# Tuning a minibinder against a plasmid stabilization protein

The target was a plasmid stabilization protein, or possibly one domain of it: MTIPCQVKFIDDELEKAFNSLSDEDPVKKAIIRAIQNIREDYQAGEYIPKNKIPKAYLKKYGINNVRVYDLPSAWRLMYTITGSSEIGIISVILDWMNHKDYEKLFGF

The starting design was an 82-residue minibinder: SVYEELERQIEELAEEIVREYGMESYEVSRAKGKHYVDVIIIFQRLEGDYIYKILVQAIFDLDEDEPELEITDQEEFRVPRQ

In silico complex, binder last:
């Protein structure tokens, strides 16, 4: 059984970057759909082994888990799962990037 | 099977946390990947006007000879009842 969650952006800067994408941008449309799917199943993305995540990336966001949701055209959406005292289980969107940047960062 | 062993380890982990924290119930969510099973366990108990919860995230590495369920994160939080 899938467990629903709320989805948030990590900070206002990222949310502004998302809102600034054209509504016709295929990446924006894909992120909207990904958020909907993650709301319905927080395990919709795939876990990334902690030893594959650069320590600087974990420190940057203050996190200890990262999941990746595959977007069309080999883009990736990264998020983390955590508990929030007023909300419950939430997924926090950290970043999105193309395939080349993703492979450089995580070494796949 | 390796999945039967995973289920035994999930139960063992969950029962340990139930005993340690006095939890009343828990739910397990599993996402099977090519290399890992991504396990999330959410424990809860009533605590006055709140529900006390523990979120456990764990990973089971399918590529290891004798896989063991490894906790990667454990968080406590409280949400209002209704």
């Amino acid at each position: 059984m899938t467990i629903p969650c709320q989805v948030k952006f990590i900070d206002d800067e990222l949310e502004k970057a998302f809102n600034s994408l054209s509504d016709e941008d295929p990446v924006k449309k894909a992120i909207i759909r990904a958020i909907q799917n993650i709301r319905e199943d927080y395990q919709a993305g795939e876990y990334i082994p902690k030893n594959k995540i650069p320590k600087a990336y974990l420190k940057k966001y203050g996190i200890n888990n990262v999941r990746v949701y595959d977007l069309p055209s080999a883009w990736r959406l990264m998020y983390t799962i955590t508990g929030s005292s007023e909300i419950g289980i939430i997924s926090v969107i950290l970043d999105w990037m193309n395939h080349k940047d993703y492979e450089k960062l995580f070494g796949f | 099977s390796v999945y039967e062993e995973l289920e035994r380890q999930i139960e063992e982990l969950a029962e340990e946390i139930v005993r340690e924290y006095g939890m009343e119930s828990y739910e397990v969510s599993r996402a099977k990947g090519k290399h890992y099973v991504d396990v999330i366990i959410i424990f809860q108990r009533l605590e006055g006007d709140y529900i006390y919860k523990i979120l456990v995230q764990a990973i089971f590495d399918l590529d290891e000879d004798e896989p063991e369920l490894e906790i990667t994160d454990q968080e406590e939080f409280r949400v209002p009842r209704q």

The binder laid a four-stranded sheet against a site that included the target's loop from Tyr42 to Tyr47, its stretch from Ile81 to Ile89, and its Ile3, Asn64, Asn65 and Arg67. All structures were computed, and changes in binding reflect how a structure prediction model rated each variant's interface, not measurements. Each step mutated the baseline, the best design up to that point.

## Step 1: L55T

L55T was expected to reduce affinity sharply. Leu55, on the binder's third strand, had packed against the target's Thr82 and Ile89. With the shorter, more polar threonine, no reliable bound arrangement emerged, so the lost packing could only be a suspected cause. Leucine stayed.

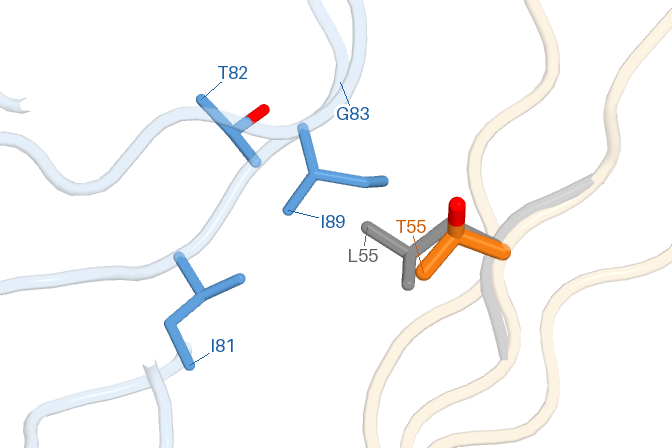
L55T overlaid on the earlier design's pose, with the old side chain gray, the new one orange, and target Ile81, Thr82, Gly83 and Ile89 blue. The close-ups each come from a single predicted structure, whose polar contacts are dashed; the text goes by what most predictions agree on, which may be fewer bonds.

## Step 2: E4D

E4D left predicted affinity about the same. Neither acidic side chain made lasting contact with the target from this spot in the binder's first helix, and the baseline stood.

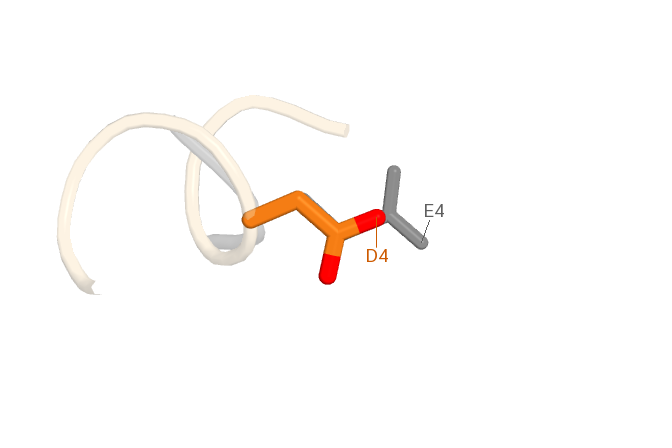
E4D, with no target residue near enough to draw.

## Step 3: I42V

Predicted affinity increased with I42V, which entered the baseline. On the binder's second strand, Ile42 had touched the target's Ile3, Tyr42 and Ile89. Valine, one carbon smaller, kept only Ile89, while the binder's Phe77 lost its contact with that residue. Fewer contacts did not explain a gain, though the smaller side chain may have eased crowding.

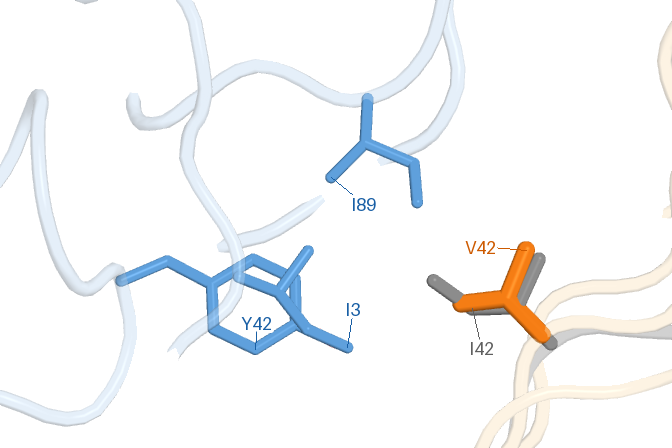
I42V beside target Ile3, Tyr42 and Ile89.

## Step 4: E75N

E75N came out far ahead in the prediction and was carried forward. Glu75, on the binder's fourth strand, had packed and hydrogen-bonded with target Thr82 and bonded to the backbone of Gly83. Asparagine retained only the Thr82 interactions.

Elsewhere, binder Tyr50 gained a hydrogen bond to target Glu86, binder Asp73 gained one to target Asn65, and binder Thr72 met target Tyr47, although binder Ser29 lost a bond to target Tyr42. A shorter, uncharged side chain may have let the whole sheet settle more favorably.

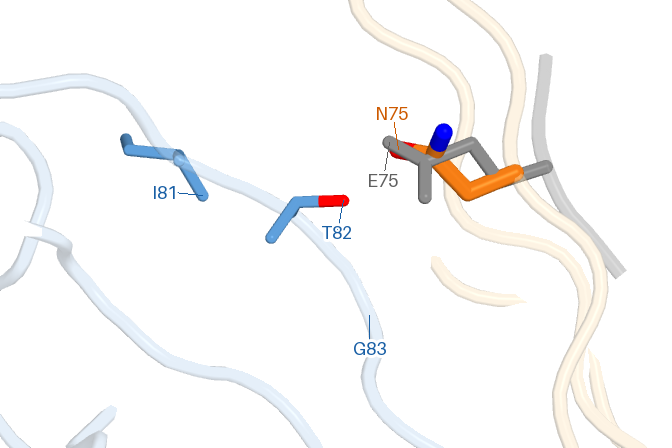
E75N beside target Ile81, Thr82 and Gly83.

## Step 5: S29N

With S29N, predicted affinity decreased steeply. Ser29, on the binder's first strand, had touched target Ile3 and hydrogen-bonded to target Gln43. Asparagine kept the packing but not the bond, and binder Asn75 lost its hold on target Thr82. The larger amide probably fitted poorly and shifted the sheet, so serine remained.

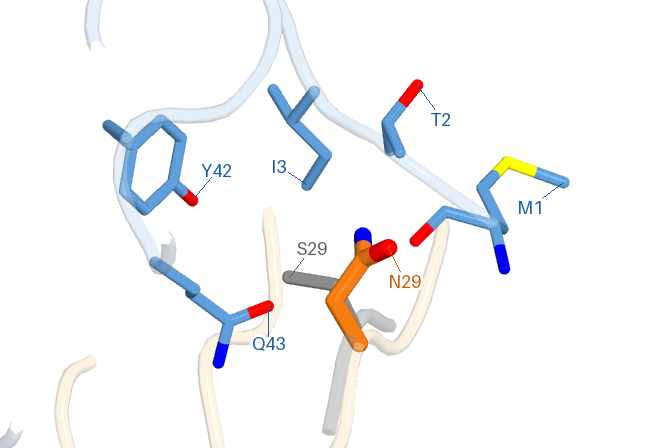
S29N beside target Met1, Thr2, Ile3, Tyr42 and Gln43.

## Step 6: I71V

I71V came out level in the prediction and was not kept. Neither residue engaged the target from this position on the binder's fourth strand. Nearby, Asn75 traded packing on target Thr82 for a bond to the target's Gly83 backbone.

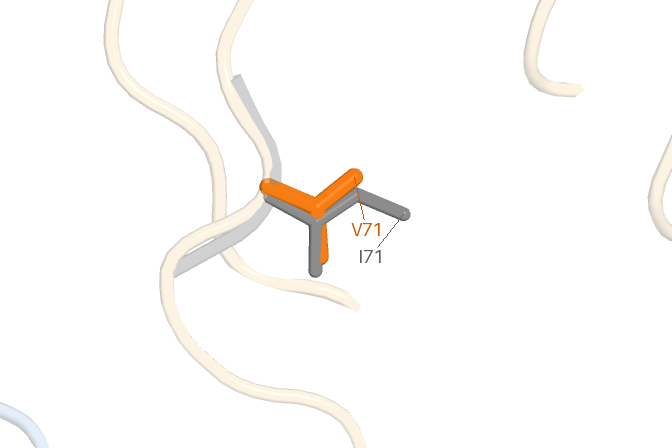
I71V, with no target residue within drawing range.

## Step 7: D65E

D65E made little difference to predicted affinity. Lengthening this acidic residue in a binder loop brought no steady target contact. Binder Asn75 again stopped packing on target Thr82, at no apparent cost, and the baseline was unchanged.

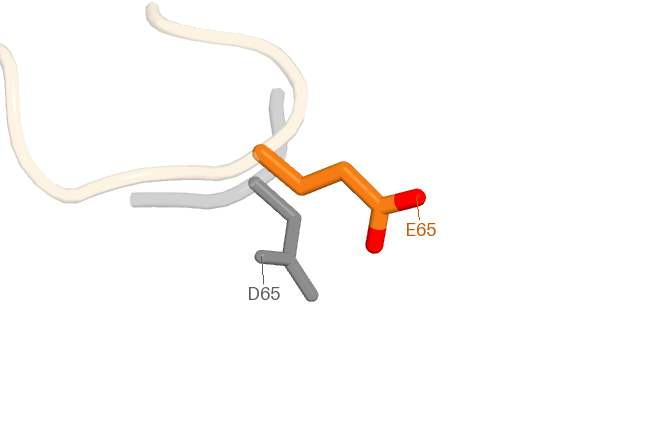
D65E, with no target residue close enough to show.

## Step 8: G33K

G33K was expected to enhance affinity and joined the baseline. Gly33, in a binder loop, had made no lasting contact. Lysine hydrogen-bonded to the backbone of target Gln43 and Gly45 and packed on Glu46. Its long, positively charged side chain plausibly suited those backbone carbonyls and the neighboring acid.

The binder's Ser29 and Asp38 also gained contacts with target Gln43, and its Tyr36 bonded to target Glu46. In exchange, packing was lost between binder Asp38 and target Tyr47, binder Asn75 and target Thr82, and binder Phe77 and target Ser85.

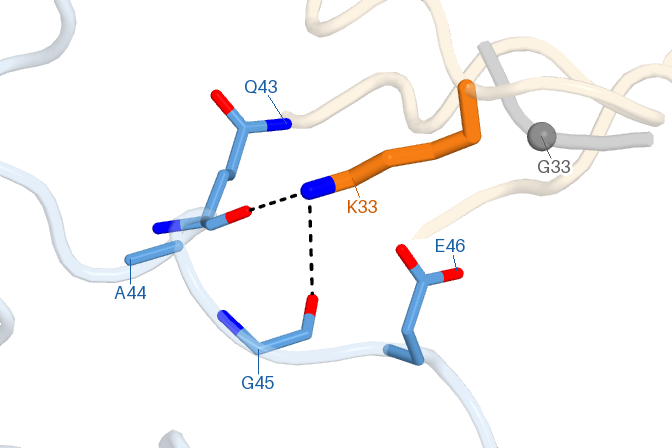
G33K beside target Gln43, Ala44, Gly45 and Glu46.

## Step 9: E27R

Predicted affinity held steady with E27R, which was set aside. Despite the reversed charge, this position on the binder's first strand still made no steady target contact. Binder Asn75 lost its bond to the target's Gly83 backbone without evident penalty.

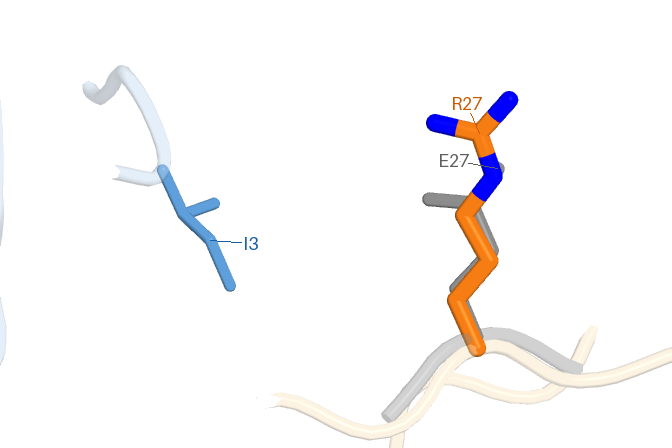
E27R near target Ile3.

## Step 10: E27A

E27A came out even with the baseline, so glutamate stayed. Alanine did not engage the target either. With acidic, basic and small nonpolar residues faring alike, binder position 27 appeared to contribute little to the interface.

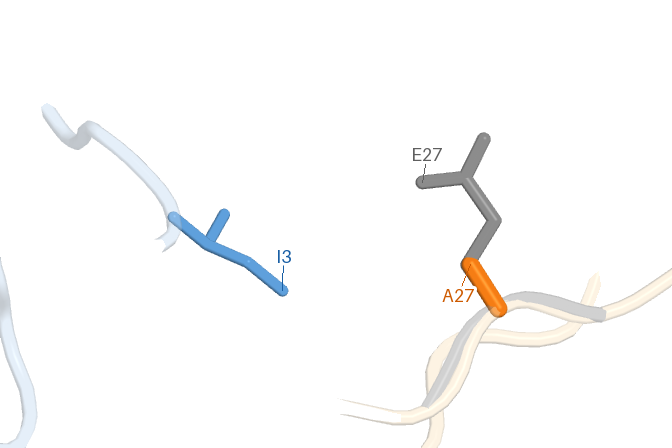
E27A near target Ile3.

## Step 11: R30E

R30E was expected to leave affinity essentially unchanged. On the binder's first strand, arginine and glutamate both only grazed target Gln43, probably too lightly for charge to matter. The mutation was not adopted.

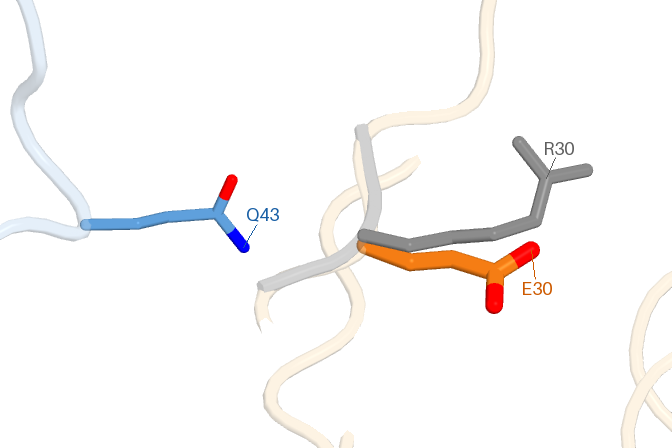
R30E near target Gln43.

## Step 12: D73N

D73N neither gained nor lost appreciably in the prediction, and aspartate was retained. From the binder's fourth strand, Asp73 had hydrogen-bonded to target Asn64 and Asn65 and packed on Asn64. The neutral amide kept only the Asn64 contacts, and binder Asn75 lost its bond to target Thr82. Neither the charge nor the Asn65 bond seemed essential.

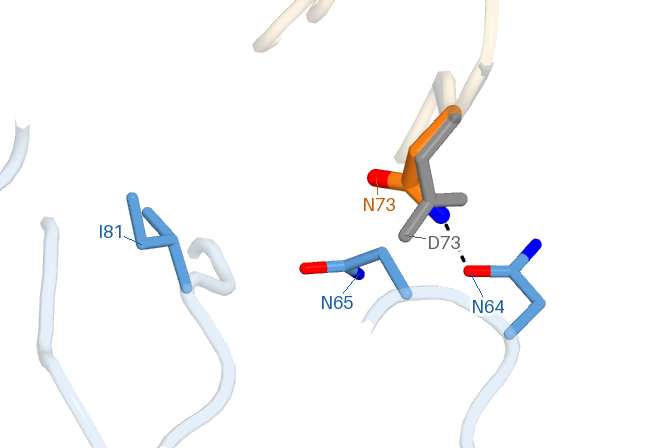
D73N beside target Asn64, Asn65 and Ile81.

## Step 13: F77N

F77N fell far behind in the prediction and was discarded. The ring of Phe77, on the binder's fourth strand, had covered target Gly83, Ser84, Gly88 and Ile89. Asparagine reached only Gly83 and Ser84. Binder Leu55 picked up contact with target Ile89, but binder Tyr50 and Asn75 lost their hydrogen bonds to the target. Glycines leave backbone exposed, and a broad ring likely covered that surface far better than a small amide could.

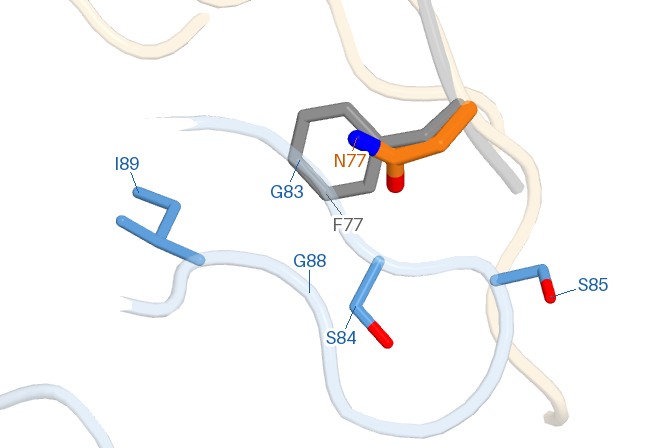
F77N beside target Gly83, Ser84, Ser85, Gly88 and Ile89.

## Step 14: L55N

Predicted affinity decreased greatly with L55N, so the baseline kept leucine. Asparagine replaced the packing on target Thr82 with a hydrogen bond to target Tyr42, and binder Tyr50 lost its bond to target Glu86. The new polar contact apparently could not substitute for nonpolar packing.

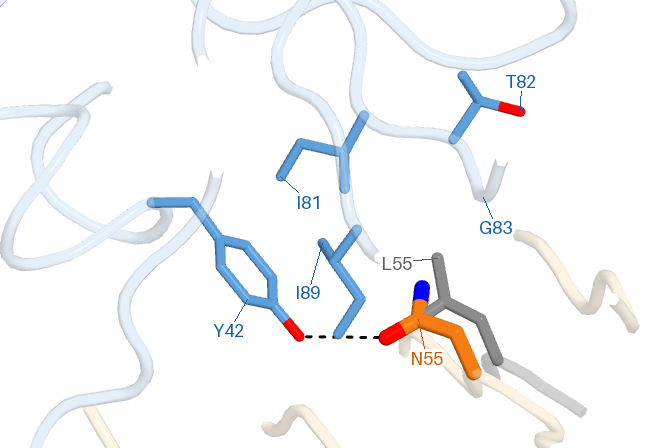
L55N beside target Tyr42, Ile81, Thr82, Gly83 and Ile89.

## Step 15: L55V

L55V was expected to reduce affinity substantially and was dropped. Valine packed on target Ile89 instead of Thr82, while binder Asn75 lost its bonds to target Thr82 and Gly83, and binder Tyr50 its bond to target Glu86. Because valine is nonpolar, hydrophobicity alone seemed insufficient. Taken with threonine and asparagine, it suggested that this position needed leucine's reach and shape as well as its nonpolar surface.

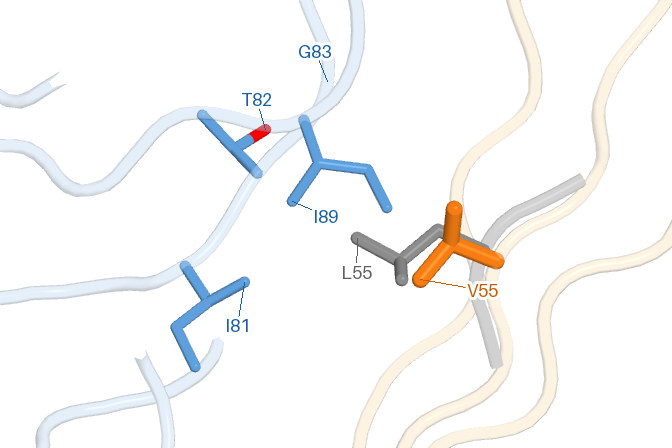
L55V beside target Ile81, Thr82, Gly83 and Ile89.

## Step 16: V39N

V39N had no clear effect on predicted affinity and was not carried forward. Both residues merely brushed target Gln43 from the binder's second strand. Binder Asp38 lost a bond to target Gln43, binder Gln57 stopped packing on target Ile81, and binder Phe77 swapped target Ile89 for Ser85, all with little net consequence.

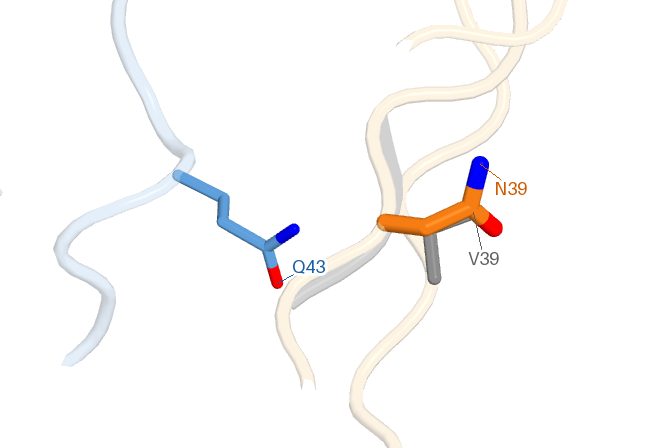
V39N near target Gln43.

## Step 17: Y50F

With Y50F, predicted affinity barely moved, and tyrosine stayed. Removing the hydroxyl from this residue on the binder's third strand ended both its hydrogen bond and its packing with target Glu86. Binder Asn75 also lost its bond to target Gly83. The Glu86 bond thus looked dispensable, and its loss probably did not account for the declines in steps 13 to 15.

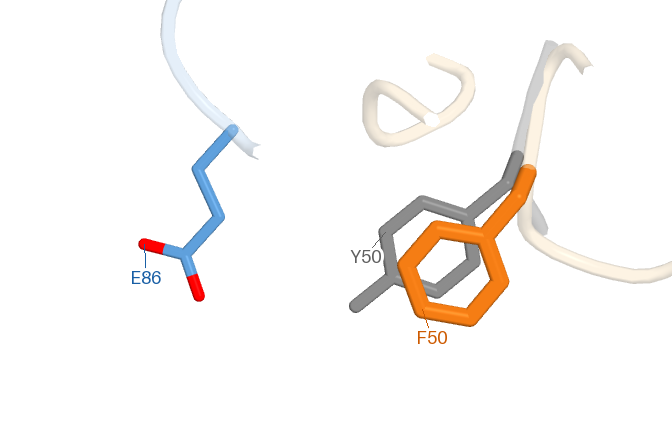
Y50F near target Glu86.

## The resulting design

The best design, G33K/I42V/E75N, came out far ahead of the start in the prediction, with a confidently modelled interface: SVYEELERQIEELAEEIVREYGMESYEVSRAKKKHYVDVIIVFQRLEGDYIYKILVQAIFDLDEDEPELEITDQNEFRVPRQ

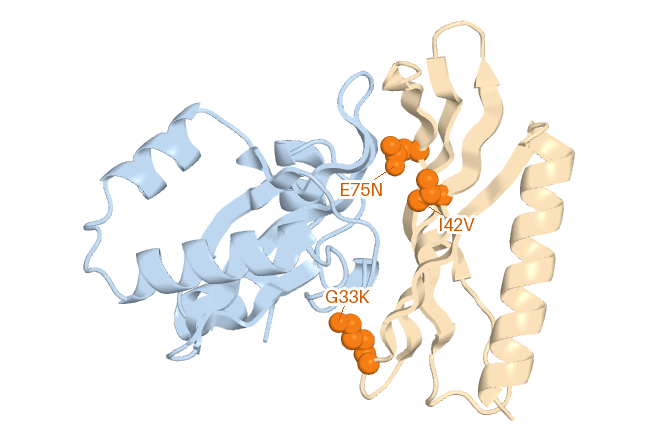
The whole final complex, with the target pale blue, the binder pale orange, and side chains that differ from the start as orange spheres.

## What this target wants from a binder

The predictions favored nonpolar cover over the target's Thr82 to Ile89 stretch: leucine at binder position 55, a broad aromatic ring at 77 and a compact valine at 42. Beside target Thr82, they preferred a short, neutral hydrogen-bonding residue, asparagine, to glutamate at binder position 75. Along the target's Gln43 to Glu46 loop, they favored a small serine at binder position 29 and a long, basic lysine at 33.

The modelled interface also rested on binder Asp38 and Gln57 pairing with target Arg67, binder Ile40 packing on target Tyr42 and Gln43, and binder Tyr36 and Ile59 on target Tyr47, although none of these binder residues was mutated.

The substitutions tried at binder positions 4, 27, 30, 39, 50, 65, 71 and 73 made little predicted difference. What the predictions argued against was a shorter or more polar residue at 55, a small polar one at 77, and a bulkier amide at 29.